Side-chain swaps in a minibinder against Culicoides CSON014539

The target is the CSON014539 protein from Culicoides, possibly a single domain of it.

Target sequence: MKSFIVALTLVLAVTASPSSPPKVEFAQVIGNCAETTGVSPEIIAKVKGHDLSFDDPKGKCFEKCMCSNLGLCDSEFKLNREKFSRHPDLAEKVAEFLPQCNELKSENDCETVHMRFKCIFEKVPEIVELKALGPPQTAD

Starting minibinder, 63 residues: SSDFFSKEEQKKYDEMYDEFEKKWKEAEANGASDEELEEIYKEYVDAAQDYTAHIFIYGSAGQ

The two are predicted to dock like this:
Amino acid sequence: MKSFIVALTLVLAVTASPSSPPKVEFAQVIGNCAETTGVSPEIIAKVKGHDLSFDDPKGKCFEKCMCSNLGLCDSEFKLNREKFSRHPDLAEKVAEFLPQCNELKSENDCETVHMRFKCIFEKVPEIVELKALGPPQTAD
Amino acid sequence: SSDFFSKEEQKKYDEMYDEFEKKWKEAEANGASDEELEEIYKEYVDAAQDYTAHIFIYGSAGQ
Repeated sequence: MKSFIVALTLVLAVTASPSSPPKVEFAQVIGNCAETTGVSPEIIAKVKGHDLSFDDPKGKCFEKCMCSNLGLCDSEFKLNREKFSRHPDLAEKVAEFLPQCNELKSENDCETVHMRFKCIFEKVPEIVELKALGPPQTAD
Repeated sequence: SSDFFSKEEQKKYDEMYDEFEKKWKEAEANGASDEELEEIYKEYVDAAQDYTAHIFIYGSAGQ
């Protein structure tokens, strides 16, 4: 009940406040990407589950929005090798196949991102398999 | 939406924030400059972003 005052300031530029900055809410980043693209919750669930067989343009643009906001891709929407190689068991396969995936290009950036994600998950299906095992045991 | 992250993942985000807040308050108490404080905040934001990216690539890490 005491928390409603906090929402006021919402993500303001902190201007010499003695209090610490607000918590960053990545659920809001996902929500902002969904709102900006108009993607449905059904397609978001497919993206989360790595079911990228959908053809919905809004879902592809949601992937692009997430790619940019999470540092998964650069300004040319090439997928970041370091992010995909965090599991040591995948490093050699990602190094072999990610460059090929990053050469895929379409007429628009949303499609390009979608094609590159599909490519790497198809070429390195172990990414999906390791999902059930969780992240590597390195310090987060 | 909050449906994207599990309860365990939400707890991890809360822990990241708590560790950051402690570090920030200690730095403030020690007279840290605005630039030093911004660096502490950036480290937190970057860690949380990286964890989110990891979830996106590898899925929920509830194990």

Every structure here is computed, and every statement about binding is inferred from those predictions rather than measured.

Candidate 1. Here's the takeaway for Phe56→Val + Tyr58→Phe: predicted binding holds steady. In the binder's second helix, Val56 keeps the backbone hydrogen bond to target His50 and the contact with Leu72, but no longer reaches target Val47, Met66, Leu70 or Phe117. Binder Phe58 trades a hydrogen bond to the target's Phe84 backbone for packing against Phe84 and His87, which may offset that loss. The starting sequence remains the working design.

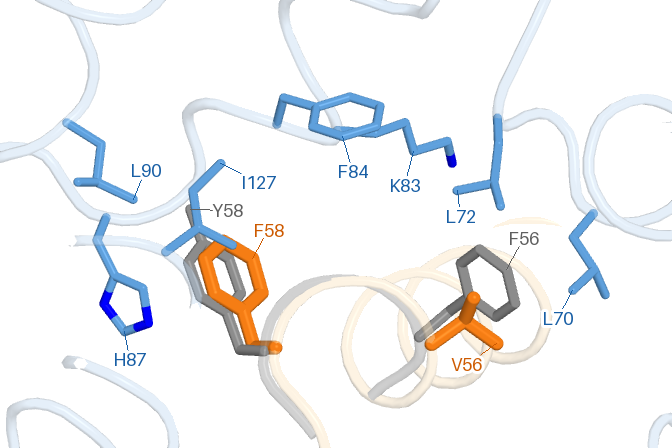
Phe56→Val + Tyr58→Phe, with old side chains gray, new ones orange and target residues, including Leu72, Phe84 and His87, blue. In every panel, a dashed line is a polar contact in that particular model; the discussion ignores those that don't recur across predictions.

Candidate 2. Should Lys12→Arg + Ile57→Val be made, recognition of the target is expected to continue essentially unaltered. Binder position 12, in the first helix, has no lasting contact with either side chain. The shorter Val57 gives up target Leu72 and Lys83 but retains Phe84 and its backbone hydrogen bond to His50, which apparently suffices. Neither swap is kept.

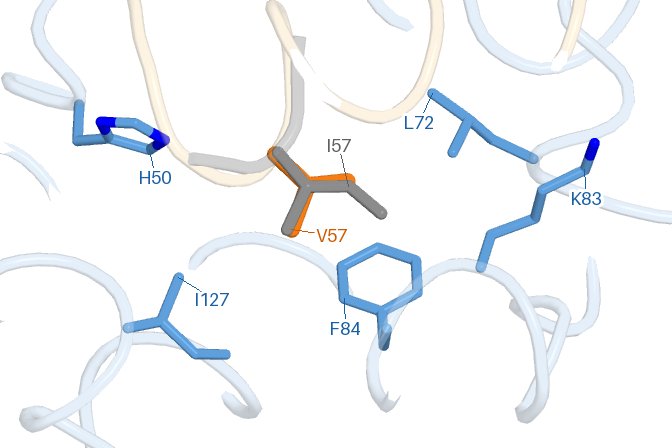
Ile57→Val beside target His50, Leu72, Lys83 and Phe84.

Candidate 3. If Asp14→Glu + Gln49→Met + Tyr58→Trp is introduced, modelled binding stays about the same. Binder Glu14 loses the salt bridge to target Lys23, while Met49 still lies against target Phe26 and Leu70 without the hydrogen bond to Asn69. The binder shifts, and its Trp58 settles against target Leu72, Lys83, Phe84 and Ile127, perhaps compensating for lost polar contacts. The working design is unchanged.

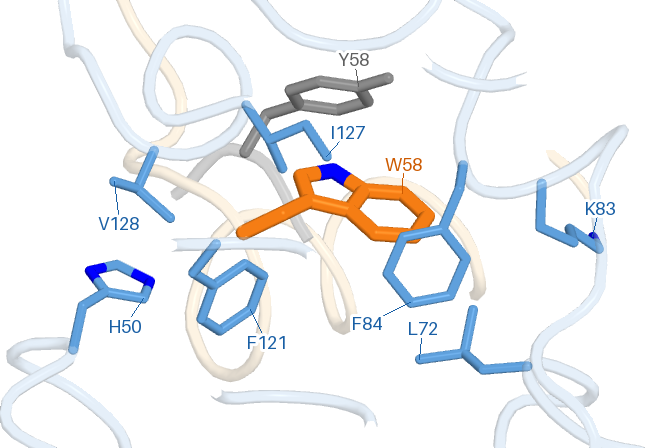
Tyr58→Trp among target Leu72, Lys83, Phe84 and Ile127.

Candidate 4. By prediction, Glu21→Met + Gln63→Ala leaves the binder holding the target about as tightly. Binder position 21, in the first helix, exchanges a hydrogen bond to target Ser20 for nonpolar contact with Pro21, seemingly an even trade. The binder's terminal Gln63 only grazes target Lys131, so alanine has little to lose. These swaps are set aside.

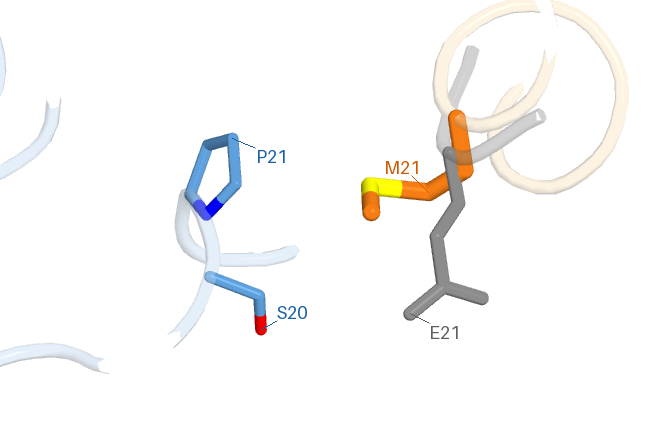
Glu21→Met next to target Ser20 and Pro21.

Candidate 5. The takeaway for Thr52→Ile + Ala61→Leu is that computed binding deteriorates. Binder Ile52 meets target Phe26 and Leu70 just as threonine does, and binder loop position 61 stays at the fringe. Elsewhere, binder Phe5 loses target Ala27, and binder Tyr17 its hydrogen bond to target Ser20. Contacts at the swapped sites do not explain the decline, and the candidate is dropped.

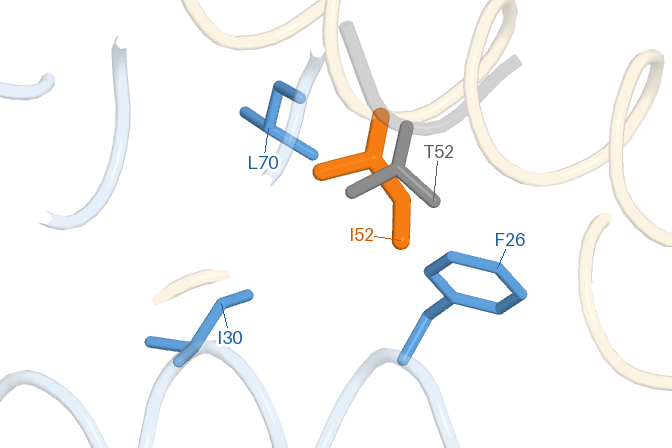
Thr52→Ile with target Phe26, Ile30 and Leu70.

Candidate 6. Should Lys12→Arg + Asp14→Ala + Phe56→Lys be made, recognition is predicted to deteriorate. Binder Arg12 stays out of contact, and Ala14 cannot form the salt bridge to target Lys23. Binder Lys56 abandons the hydrophobic patch around target Met66 and Leu72 and, in a shifted pose, sits near target Lys48. Lost packing and repulsion between positive charges are plausible causes, though neither is isolated. The working design stands.

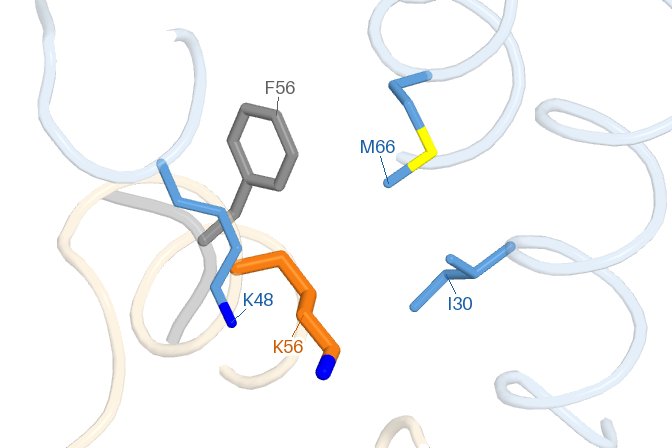
Phe56→Lys near target Ile30, Lys48 and Met66, with the old binder laid onto the new pose.

Candidate 7. If Phe4→Met + Phe5→Ala + Phe56→Ser is introduced, binding is expected to weaken. In the binder's opening loop, Phe4 covers target Ile30, Ile44 and Lys48, and Phe5 covers target Phe26, Ala27 and Ile30; neither replacement holds a contact. Binder Ser56 retains only the backbone hydrogen bond to target His50, and the pose moves. Stripping nonpolar surface from both regions probably costs too much. Nothing carries forward.

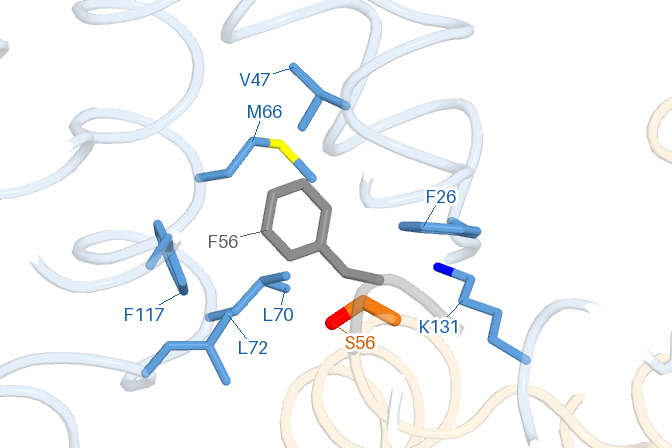
Phe56→Ser amid target Val47, Met66, Leu70, Leu72 and Phe117.

Candidate 8. Probably, Tyr17→Arg + Ser60→Ala leaves the binder with weaker predicted binding. Binder Tyr17 hydrogen-bonds to target Ser20 and the Pro21 backbone while resting on Pro22 and Lys23, whereas binder Ser60 merely brushes the target. The new complex cannot be placed reliably, so its contacts are unknown. Arginine may be a poor neighbour for target Lys23, but that is conjecture. Both swaps are discarded.

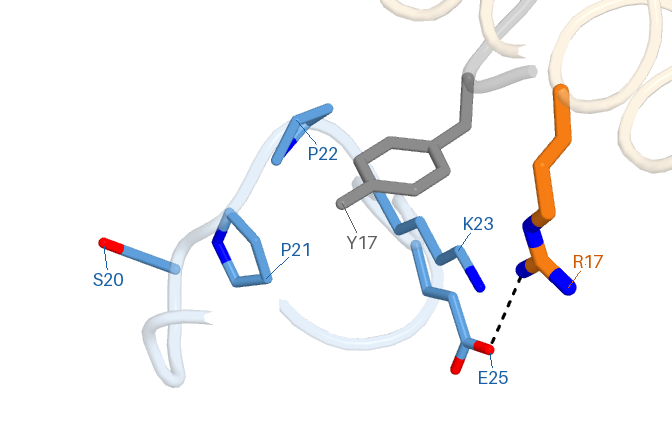
Tyr17→Arg alongside target Ser20, Pro21, Pro22 and Lys23.

Candidate 9. Here's the takeaway for Tyr17→Ala + Asp50→Ala + Ala53→Asp: modelled binding holds steady. Binder Ala17 keeps only target Lys23, so the tyrosine is dispensable in this setting. Binder Ala50 loses the salt bridges to target Lys83 and Arg86, but Asp53, a helical turn along the binder, picks up Lys83. New bridges from binder Glu9 and Glu21 to target Lys48 and Lys23, respectively, may also compensate. The working design does not change.

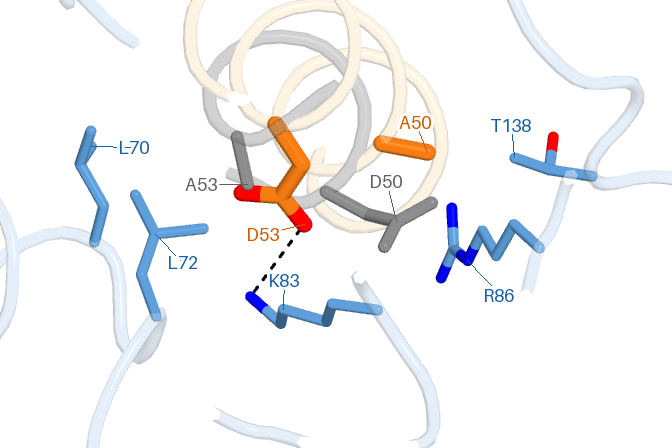
Asp50→Ala + Ala53→Asp with target Leu72, Lys83 and Arg86.

Candidate 10. Should His54→Asp + Ser60→Ile be made, recognition is predicted to improve. Binder His54 rests against target Arg86, Pro135 and Pro136; aspartate lets go of the prolines and forms a salt bridge with the arginine. Binder Ile60 has no persistent partner, while binder Tyr13 gains contact with target Lys23 and the Val24 backbone. The new charge pair is a likely contributor, although the swaps are not tested separately. Both enter the working design.

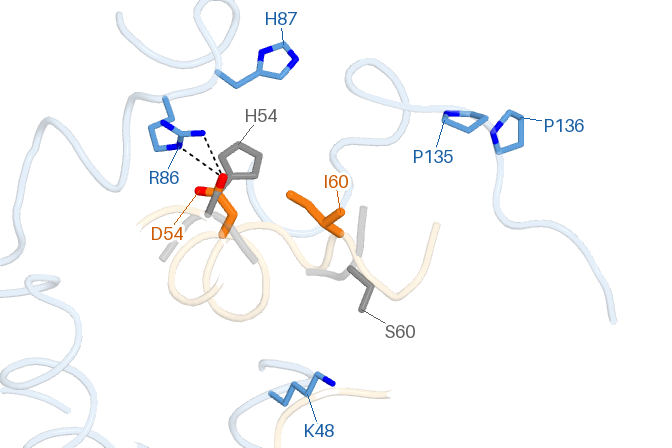
His54→Asp + Ser60→Ile with target Lys48, Arg86, Pro135 and Pro136.

Candidate 11. If Tyr13→Asn + Ile57→Ser is introduced, computed binding weakens sharply. Binder Tyr13 lies along target Lys23, Val24 and Phe26, hydrogen-bonding to the backbone there, and asparagine keeps none of this. Binder Ser57 hydrogen-bonds to target His50 but leaves Leu72, Lys83 and Phe84. Small polar side chains presumably cannot replace the nonpolar surface buried at these sites. Neither swap is adopted.

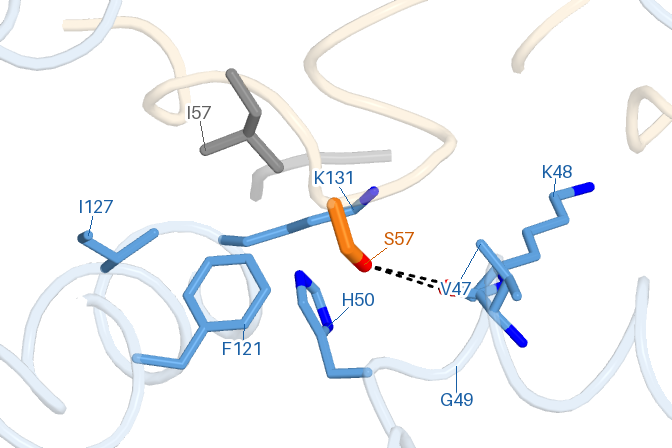
Ile57→Ser near target His50, Phe121 and Ile127.

Candidate 12. In the prediction, Phe20→Tyr + Tyr44→Lys leaves the binder gripping the target less tightly. Binder position 20 loses its contact with target Pro21. In the second helix, Tyr44 lies against target Lys23 and Val24 and hydrogen-bonds to the Val24 backbone, whereas lysine scarcely reaches either. Lost ring packing, perhaps with like charges nearby, could account for the decline. The working design is retained.

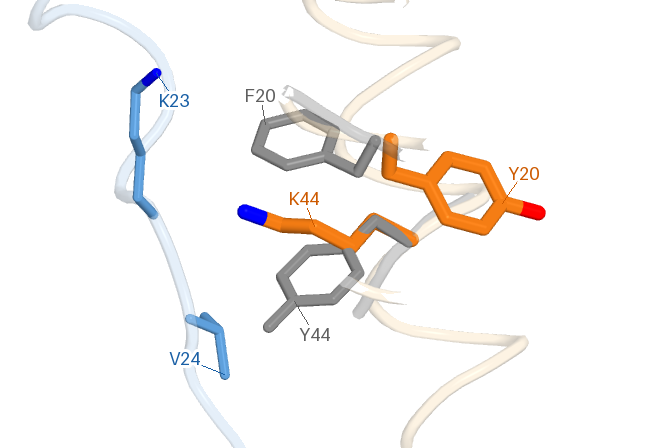
Phe20→Tyr + Tyr44→Lys with target Lys23 and Val24, the old binder overlaid on the new pose.

Candidate 13. For Asp54→Asn + Ile55→Asp + Gln63→Asn, the takeaway is that predicted binding deteriorates. Binder Asn54 resembles aspartate in size but lacks its charge, and the salt bridge to target Arg86 disappears. Binder positions 55 and 63 have at most glancing contacts before and after. This fits a useful charge pair at 54, though aspartate at 55 might also unsettle the helix. The swaps are not kept.

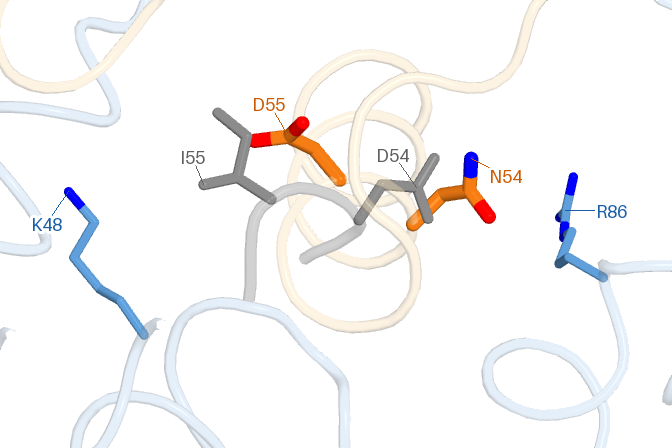
Asp54→Asn + Ile55→Asp beside target Lys48 and Arg86.

Candidate 14. Should Tyr13→Leu + Phe56→Val + Tyr58→Phe be made, recognition is expected to improve. Binder Leu13 surrenders tyrosine's hydrogen bonds and only skims target Phe26, while Val56 keeps target His50 and Leu72. The pose shifts, and binder Phe58, lacking the hydroxyl that bonds to target backbone, nestles among target Phe84, Arg86, His87, Leu90, Ile127 and Leu130. The same swaps at 56 and 58 are neutral in candidate 1, so the gain seems to depend on Leu13 or on the swaps adopted since. All three join the working design.

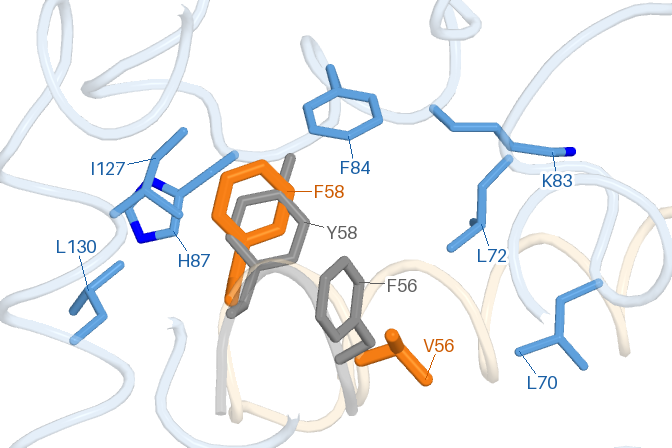
Phe56→Val + Tyr58→Phe among target Leu72, Phe84, His87, Ile127 and Leu130.

Candidate 15. If Ile57→Leu + Phe58→Ile is introduced, modelled binding weakens. The binder repositions, and its Leu57 meets target Met66, Leu72 and Phe117 without the backbone hydrogen bond to His50. Binder Ile58 reaches only target Leu72 and Phe84, vacating the pocket around Leu90, Ile127 and Leu130. Both replacements are hydrophobic, which suggests that shape and reach matter here too. The candidate is set aside.

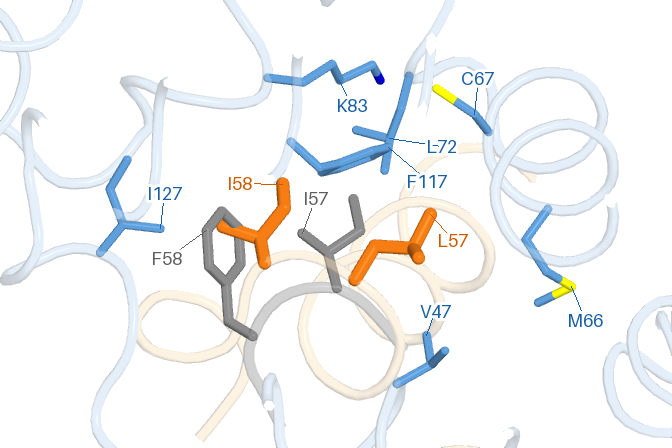
Ile57→Leu + Phe58→Ile near target Met66, Leu72 and Phe117, with the old binder superimposed on the new pose.

Candidate 16. By prediction, Gln49→Val + Thr52→Val leaves the binder holding the target more tightly. The partners of these second-helix positions are unchanged: both meet target Phe26, and 52 also meets target Leu70. Valine plausibly suits this greasy surface better than an amide or hydroxyl does. Binder Leu13 also closes onto target Phe26, and binder Val56 onto target Met66. Both swaps pass into the working design.

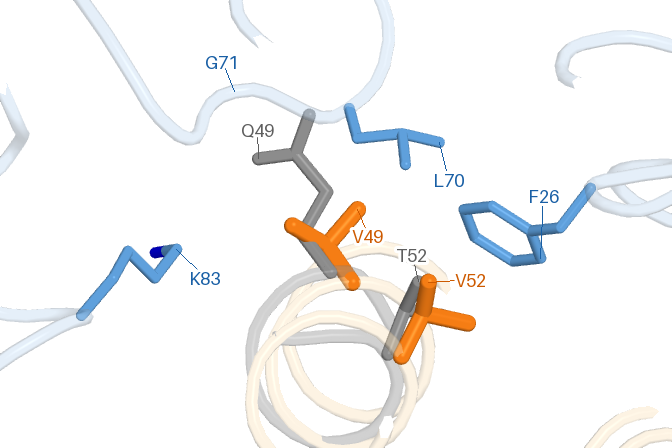
Gln49→Val + Thr52→Val with target Phe26, Leu70 and Lys83.

Candidate 17. Here's the takeaway for Val52→Phe + Asp54→His: computed binding deteriorates greatly. Binder Phe52 adds target Val24 and Glu25 to its partners, but the pose is displaced and binder Phe4 loses target Met66. Binder His54 forfeits the salt bridge to target Arg86 and hardly reaches Pro135. Crowding by the ring and loss of the charge may both contribute. Neither swap is taken up.

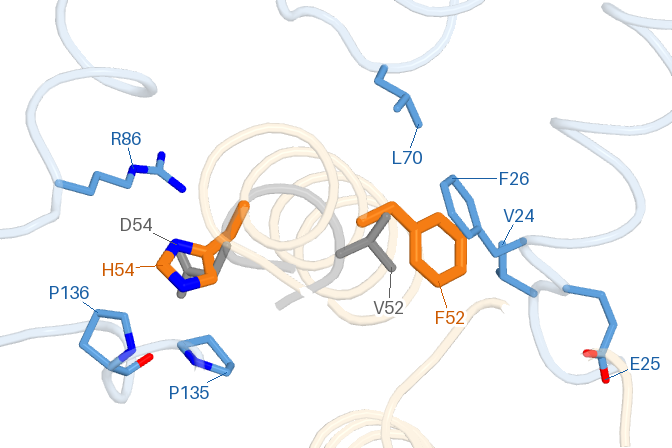
Val52→Phe + Asp54→His with target Val24, Phe26, Leu70, Arg86 and Pro135.

Candidate 18. Should Ser2→Phe + Val49→Gln be made, predicted recognition continues much as before. Binder loop position 2, previously unengaged, now lies against target Ile30, Gly31 and Ile44. Binder Gln49 leaves target Phe26 for Leu70 and Lys83, and binder Leu13 also loses Phe26. A gain and a loss may cancel, or both swaps may matter little. The working design stays as it is.

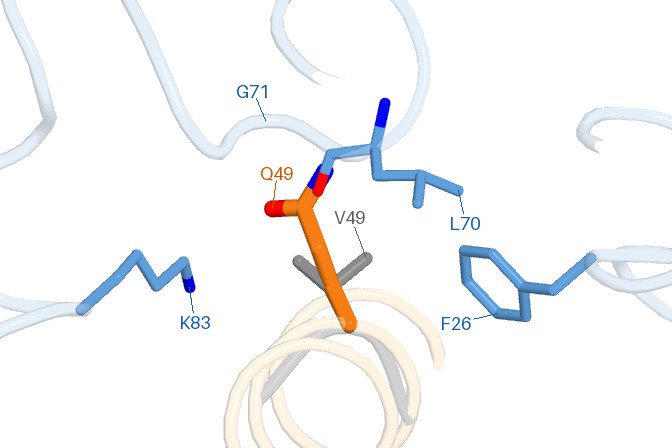
Val49→Gln beside target Phe26, Leu70 and Lys83.

The best design overall is candidate 16, which has a confidently modelled interface and is predicted to bind far better than the start. It carries Tyr13→Leu + Gln49→Val + Thr52→Val + His54→Asp + Phe56→Val + Tyr58→Phe + Ser60→Ile.

Final sequence: SSDFFSKEEQKKLDEMYDEFEKKWKEAEANGASDEELEEIYKEYVDAAVDYVADIVIFGIAGQ

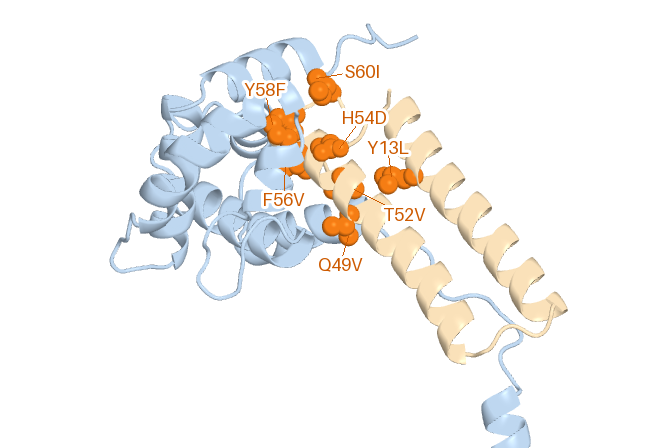
The whole final complex, with the target pale blue, the binder pale orange and side chains that differ from the start as orange spheres.

Since the swaps come in groups, preferences at single positions are inferences. The predictions favor a hydrophobic end to the binder's second helix: valine or phenylalanine at 56, isoleucine or valine at 57, and an aromatic ring at 58. In the best design, 56 and 57 make backbone hydrogen bonds with target His50, while Phe58 occupies the pocket lined by target Phe84, Leu90 and Ile127. Earlier in that helix, the predictions favor compact valines at 49 and 52 against target Phe26, and acids at 50 and 54 facing the target's Lys83 and Arg86 patch.

They also favor retaining binder Phe4 and Phe5 over target Ile30, and aromatic side chains such as binder Phe20 and Tyr44 along the target's Ser20 to Val24 loop. Binder position 13 accepts leucine, and 17 can accept alanine. The choices to avoid, each seen alongside other swaps in a design with weaker predicted binding, are polar or charged side chains at binder 56 or 57, leucine at 57 with isoleucine at 58, residues larger than valine at 52, positive charges at 17 or 44, and removal of the negative charge at 54.